The target was inosine-5'-monophosphate dehydrogenase, an enzyme of guanine nucleotide synthesis, and the sequence used may cover just one domain. The site, addressed by a 115-residue nanobody, spanned a helix face and the adjoining strands and loops.

Target: MTVNQILSTKGKDVFSILSTNTVFEALTVMSEKNIGAILIIEEGVLKGILSERDYARKIVLKSKSSKKAFVHEIMVTEVFTVSPSDKLEFCMELMSTKRVRHLPVVENDVVVGIISISDVVKAIIEMQKETIAHLNSYITQ

Starting nanobody: QLQLVESGGGLVQAGGSMRLSCAASRNIDNIEMGWHRQAPGKQRELVAKIVVDVTNYADSVKGRFTISRDNTKNTVYLQMNSLKVEDTAVYYCAAQRASPLRTYWGQGTQVTVSS

The predicted pose of the binder on its target:
Amino acid sequence: MTVNQILSTKGKDVFSILSTNTVFEALTVMSEKNIGAILIIEEGVLKGILSERDYARKIVLKSKSSKKAFVHEIMVTEVFTVSPSDKLEFCMELMSTKRVRHLPVVENDVVVGIISISDVVKAIIEMQKETIAHLNSYITQ
Amino acid sequence: QLQLVESGGGLVQAGGSMRLSCAASRNIDNIEMGWHRQAPGKQRELVAKIVVDVTNYADSVKGRFTISRDNTKNTVYLQMNSLKVEDTAVYYCAAQRASPLRTYWGQGTQVTVSS
Repeated sequence: MTVNQILSTKGKDVFSILSTNTVFEALTVMSEKNIGAILIIEEGVLKGILSERDYARKIVLKSKSSKKAFVHEIMVTEVFTVSPSDKLEFCMELMSTKRVRHLPVVENDVVVGIISISDVVKAIIEMQKETIAHLNSYITQ
Repeated sequence: QLQLVESGGGLVQAGGSMRLSCAASRNIDNIEMGWHRQAPGKQRELVAKIVVDVTNYADSVKGRFTISRDNTKNTVYLQMNSLKVEDTAVYYCAAQRASPLRTYWGQGTQVTVSS
């Protein structure tokens, strides 16, 4: 199973903000779109990623204001990506090794999607259901 | 700016082996490194890639090709075994930095597999 197959099921919507947006604005988008992380894209170029975990650790626990802090102050700039042709196993191993929960999908230096741990889990479940269905069909002929 | 220099290409008989090398001008820790190839009249395709110790292979080369890296030499290798005529292509080394997102390419090295 490839990343492109996961995106075909999940959808290819990419939500982004600017590094000069406030953290509050970023949280508002994440809440409205029901996503745990948002990309920072400026002039078509991926600059970073910001998660709800970053907000909790860098703003809330530091007694800062999300309405005053800017995204660039807390965003993660060391971003690991995958491509549409990458295998599910590569994504899982990368997420585990680098302790990341989201991977932007990049094709020709352009972000074309994003996958999360929950997307990967859903894909594994669907693969197992298909395998069981095929085995049952073969056995019951 | 990151520069990539490939070496090791050439002519080999089917069933043979060859190792490609890609020397990077800077540290490659945490940088995605990869090998792509382009056969005549075809689009460039991923062959293998590595991020830290995590690897991925095209189905057509799985079990025959091995990507590895030596961070002390800033070098990535592609060991190609059991070569087939259809492996004939120009092989390109690639490095992808993620912030800002940019892919750097080598000049390419020709691999020709004769029957």

Numbering is sequential along each chain and follows no antibody scheme. The binder's CDR2 lay against the target helix bearing F90, E93, L94, T97 and K98, next to D86 and K87. CDR1 reached target E78, while CDR3 extended from the T77 to T81 loop across to V106 and D109. All structures and changes in binding described here were predicted, not measured. Each trial altered the template, meaning the best design up to that point.

The first trial made N30→Y in CDR1, where the asparagine hydrogen-bonded to target E78. Once it was introduced, the predicted interaction weakened sharply, and the template stayed as it was. The variant could not be placed reliably on the target, so it is only an inference that the ring was too bulky to replace a small polar contact.

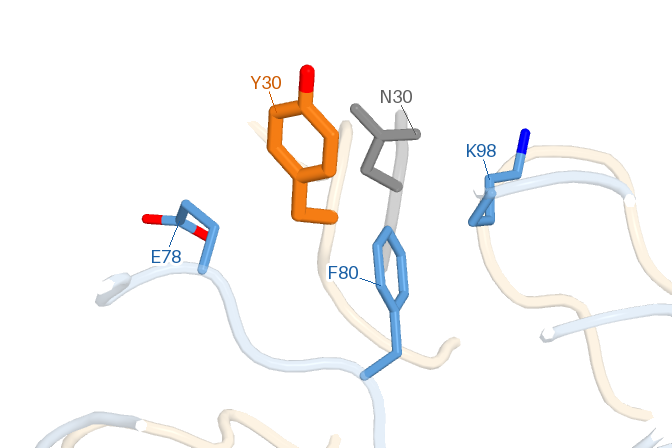
N30→Y near target E78, F80 and K98, with the old side chain in gray, the new in orange and target residues in blue. These views use one predicted model apiece and draw its polar contacts as dashes; the text goes by what most predictions agree on, which may be fewer bonds.

Next came L101→S, at a CDR3 leucine resting against target V106 and D109. Predicted binding worsened greatly, and the leucine was retained. No trustworthy complex emerged, perhaps because serine offers too little nonpolar surface to hold the loop against the target's strands.

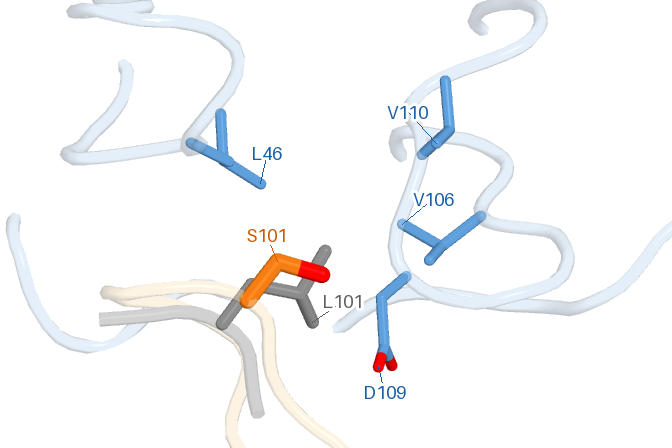
L101→S beside target L46, V106, D109 and V110.

In CDR2, V52→S replaced a valine that leaned on target K98. Its effect on modelled binding was favorable, and the variant became the template. The serine formed a hydrogen bond with K98, suggesting that a hydroxyl suited the lysine's charged tip better than methyl groups did.

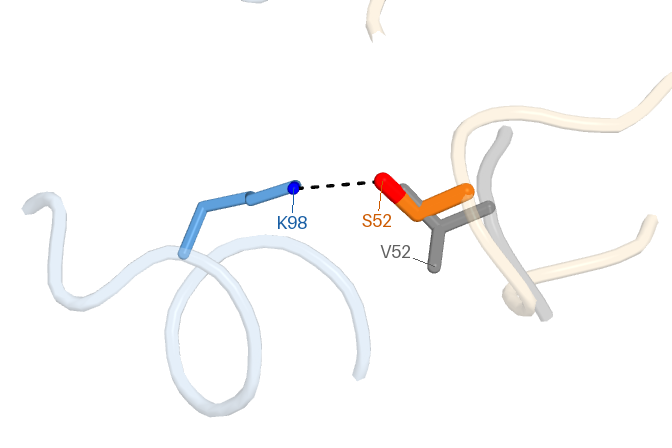
V52→S next to target K98.

A98→T changed a CDR3 alanine in contact with target V79. The resulting interface was predicted to be better than the template's, and the substitution was carried forward. Threonine still touched V79 and added hydrogen bonds to the target backbone at T77 and V79. These probably outweighed the loss of a bond from binder S99 to the backbone of target K47.

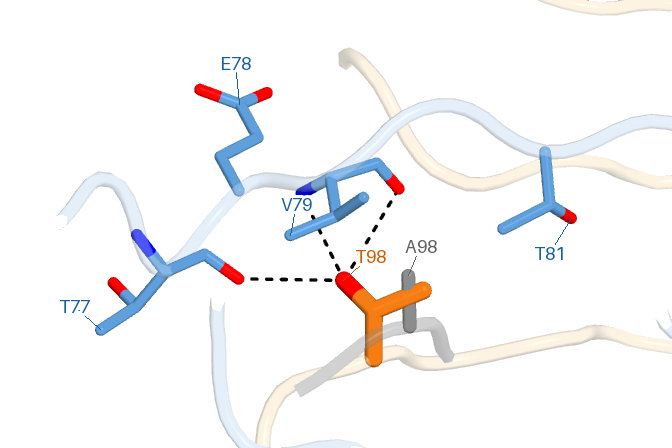
A98→T with target T77, E78, V79 and T81.

R102→K was evaluated at a CDR3 arginine that only grazed target D109. The computed call was neutral, leaving the template unchanged. Lysine made equally marginal contact, as might be expected when one positive side chain replaces another at the rim of an interface.

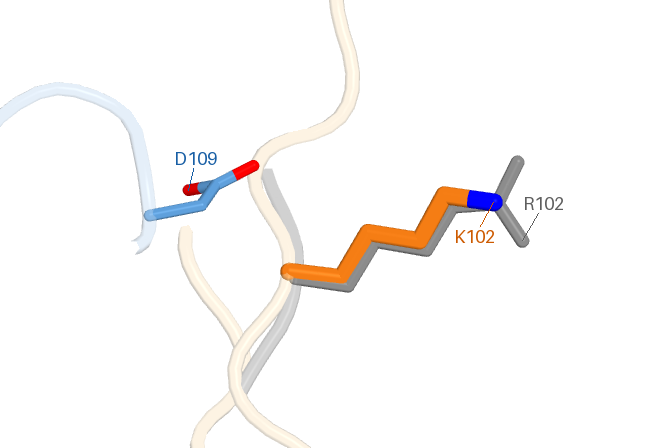
R102→K near target D109.

The following trial paired N30→F with V54→L. In the template, binder N30 hydrogen-bonded to target E78 and K98, and V54 sat on the helix among F90, E93, L94 and T97. Together the substitutions disfavored predicted binding and were dropped. Phenylalanine found no lasting partner, leucine reached only E93 and L94, and binder V51 lost its hold on L94. Either the missing polar bonds or the altered helix packing could have been responsible.

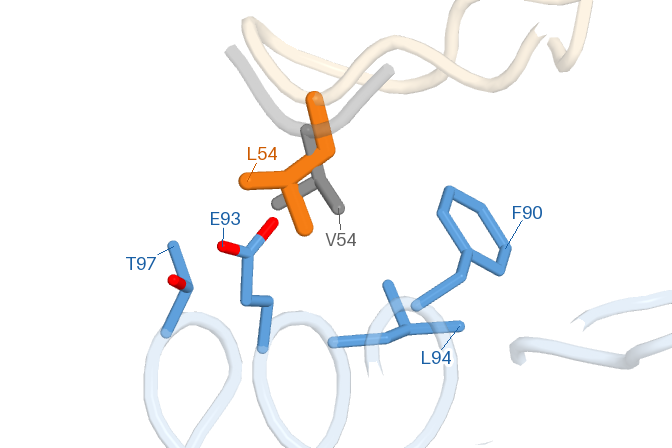
V54→L against target F90, E93, L94 and T97.

I28→L, at a CDR1 position without persistent target contact, was combined with L101→A. Binder L101 now lay against target L46, V106 and D109 and shared a main-chain hydrogen bond with L46. With both introduced, the modelled interaction became much weaker, and neither was kept. The binding geometry was uncertain. Shortening L101 seemed the likelier cause given the serine result, although I28→L was not tested alone.

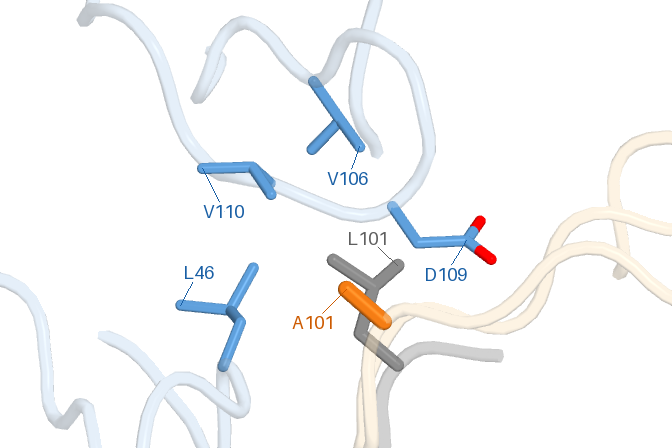
L101→A with target L46, V106, D109 and V110.

L101→N altered the same leucine, this time alongside K49→Q, at a CDR2 lysine that formed a salt bridge with target D86 and touched F90. Predicted binding fell steeply, so the template stood. There was no dependable model of the new contacts. Asparagine puts a polar amide where leucine offered hydrocarbon, and glutamine lacks the charge for a salt bridge, so either could have contributed.

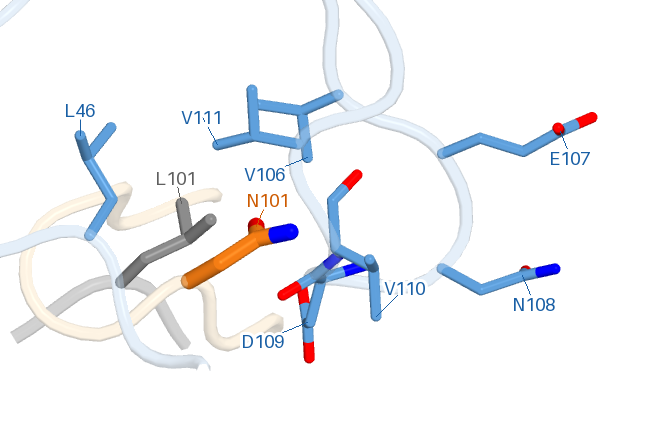
L101→N laid onto the earlier design's pose, near target L46 and V106 through V111.

V54→M returned to the binder valine seated on target F90, E93, L94 and T97. The effect on computed binding was neutral, and valine stayed. Methionine kept E93, L94 and T97 but traded F90 for K98, while binder V51 again lost L94. The helix apparently tolerated a longer, flexible nonpolar chain, with gains and losses roughly cancelling.

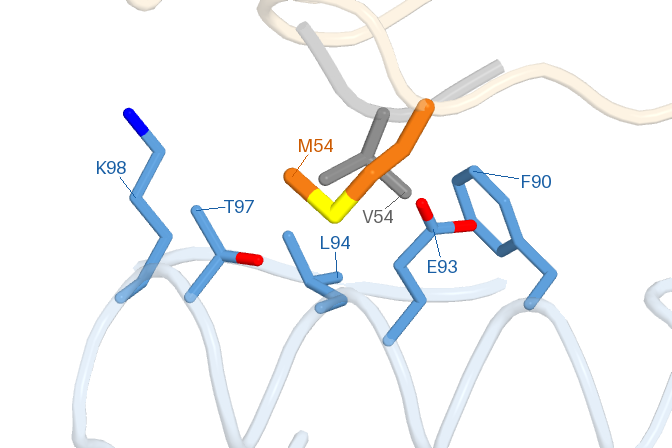
V54→M along target F90, E93, L94, T97 and K98.

N56→M replaced a CDR2 asparagine that hydrogen-bonded to target D86 and touched F90. The predicted interface ranked above the template's, and this variant took its place. Methionine gave up the hydrogen bond but lay across D86, K87 and F90, and binder Y57 gained a backbone hydrogen bond to K87. Broader packing against the aromatic ring and the lysine's carbon chain plausibly repaid the lost bond.

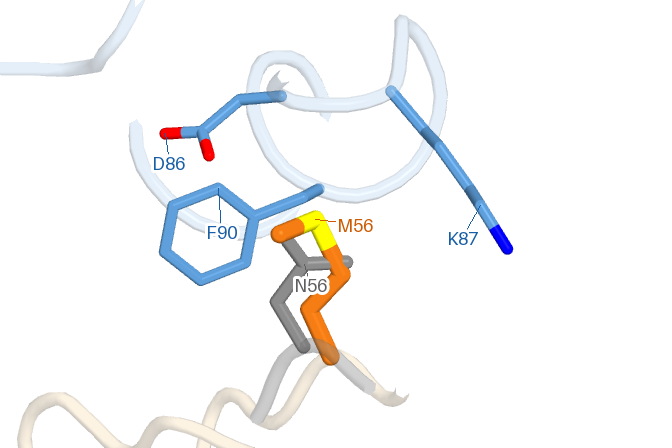
N56→M with target D86, K87 and F90.

V54→N was then evaluated, with the valine still contacting target F90, E93, L94 and T97. The prediction was strongly unfavorable, and the substitution was set aside. The complex could not be modelled with confidence. Since methionine had been tolerated, polarity was the probable problem, as an amide would be costly to bury beside F90 and L94.

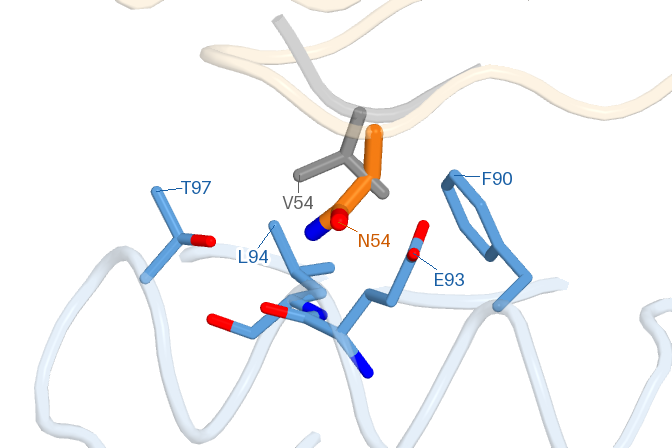
V54→N overlaid on the earlier design's pose, with target F90, E93, L94 and T97.

Within CDR3, T98→H exchanged the threonine that touched target V79 and bonded to its backbone. It disfavored modelled binding, so threonine remained. Histidine preserved the packing but not the hydrogen bond, and binder S99 lost contact with target T77, although L101 gained V110. The larger ring may have been unable to meet the backbone as the hydroxyl had.

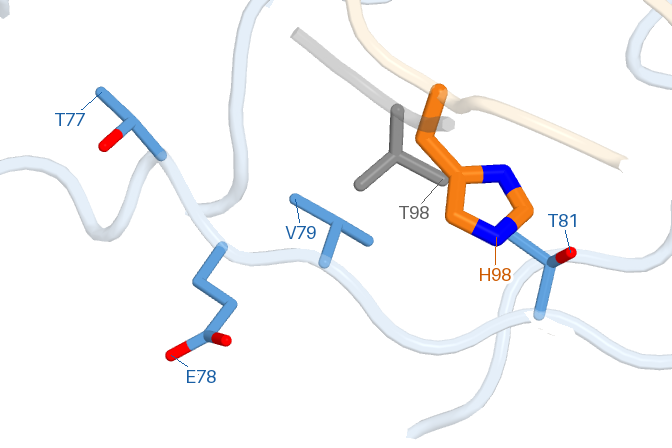
T98→H beside target T77, E78, V79 and T81.

Q96→L and S99→V were made together in CDR3, where the glutamine hydrogen-bonded to target T81 and the serine rested on T77. Once they were introduced, the predicted interaction strengthened, and both entered the template. Leucine only brushed T81 and D109, whereas valine settled against target K47 and V79. Binder T98 also gained contact with T81, and L101 with V110. Closer packing across the loop may explain the gain, but neither substitution could be credited separately.

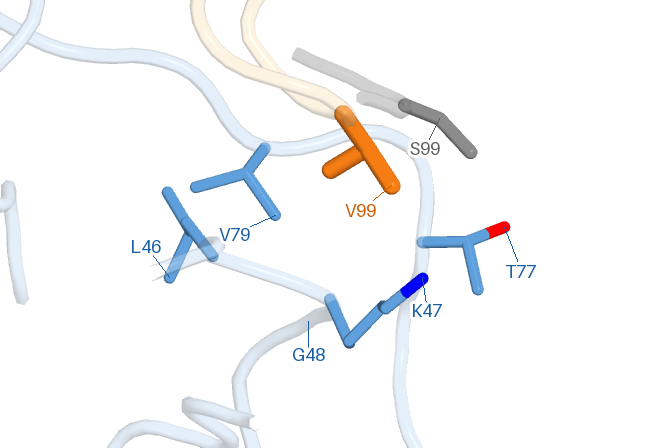
S99→V among target L46, K47, G48, T77 and V79.

Another trial joined V54→I, at the helix-facing valine, with P100→A, at a CDR3 proline that scarcely reached target V45 and L46. Computed binding worsened greatly, and the template was kept. Isoleucine had the same partners as valine, and alanine remained peripheral, so direct contacts did not explain the result. Nearby, binder V99 lost K47 and V79, and L101 exchanged target V110 for V111. Proline's rigidity might have shaped the loop, though an effect of the isoleucine could not be excluded.

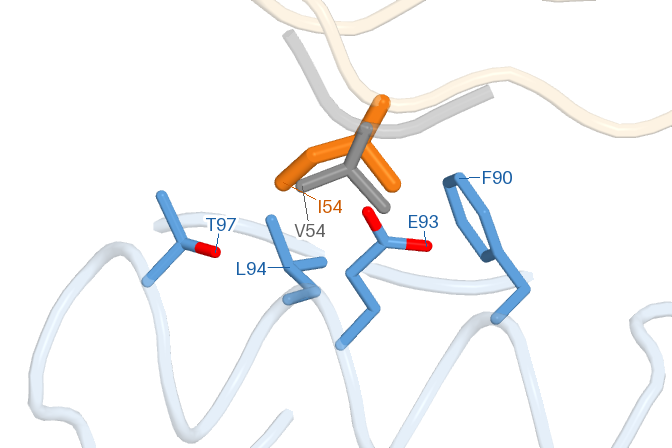
V54→I against target F90, E93, L94 and T97.

T98→I was combined with T103→K. Binder T98 bonded to the target's V79 backbone and touched V79 and T81, while T103 held D109 through both backbone and side-chain hydrogen bonds. The effect on predicted binding was severely detrimental, and both threonines stayed. Isoleucine retained the packing without the bond, and lysine kept only the backbone bond. Binder V99 also lost V79, and L101 lost L46. Removing the hydroxyls probably loosened CDR3, though their separate contributions were unresolved.

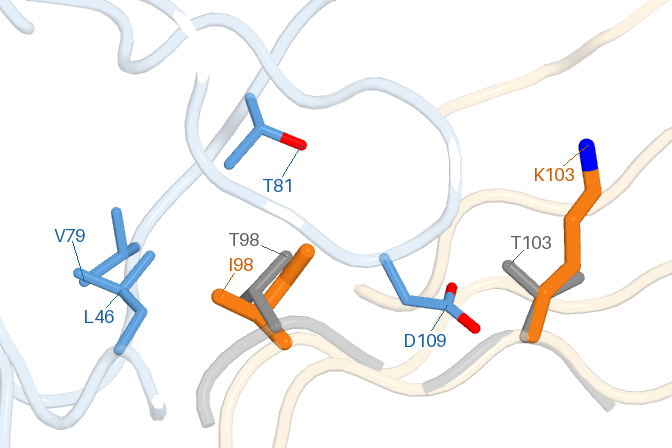
T98→I and T103→K with target L46, V79, T81 and D109.

L96→I and T103→R changed the leucine that skimmed target T81 and D109 and the threonine bonded to D109. The interface was predicted to be worse than the template's, and the pair was not adopted. Isoleucine made no stable contact, arginine hardly reached D109, and binder L101 lost target L46 and V110. As with lysine, a positive charge near D109 seemed a poor replacement for threonine's short-range bonding, although neither was tried alone.

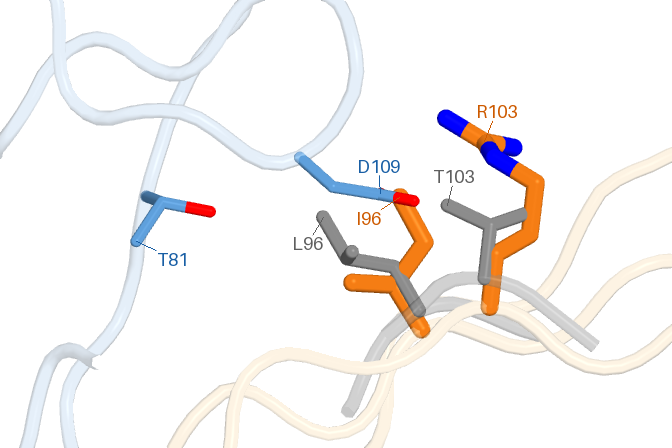
T103→R and L96→I near target T81 and D109.

The best design overall carried V52→S, N56→M, Q96→L, A98→T and S99→V. Its predicted binding was far better than the starting nanobody's, and its interface was modelled with confidence.

Final nanobody: QLQLVESGGGLVQAGGSMRLSCAASRNIDNIEMGWHRQAPGKQRELVAKIVSDVTMYADSVKGRFTISRDNTKNTVYLQMNSLKVEDTAVYYCAALRTVPLRTYWGQGTQVTVSS

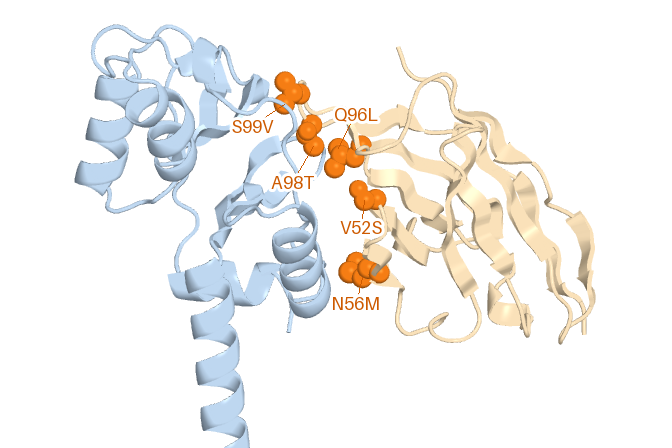
The whole final complex, with the target in pale blue, the binder in pale orange and side chains that differ from the start as orange spheres.

Around the target helix, the predictions favored nonpolar binder side chains bordered by polar ones. V51, V54 and M56 together covered target F80, F90 and L94, while S52 bonded to K98 and N30 to both E78 and K98. Salt bridges from binder K49 to D86 and from framework D59 to K87 persisted, though neither was tested in isolation. In CDR3, the favored arrangement had threonines at 98 and 103 to bond with the target's V79 backbone and D109, leucine at 101 against the strands, and L96 together with V99.

The predictions argued most directly against tyrosine at binder position 30, asparagine at 54, histidine at 98 and serine at 101. Paired trials also counselled caution with phenylalanine at 30, other small or polar residues at 101, long positive side chains at 103, and removal of P100, however slight its own contact with the target.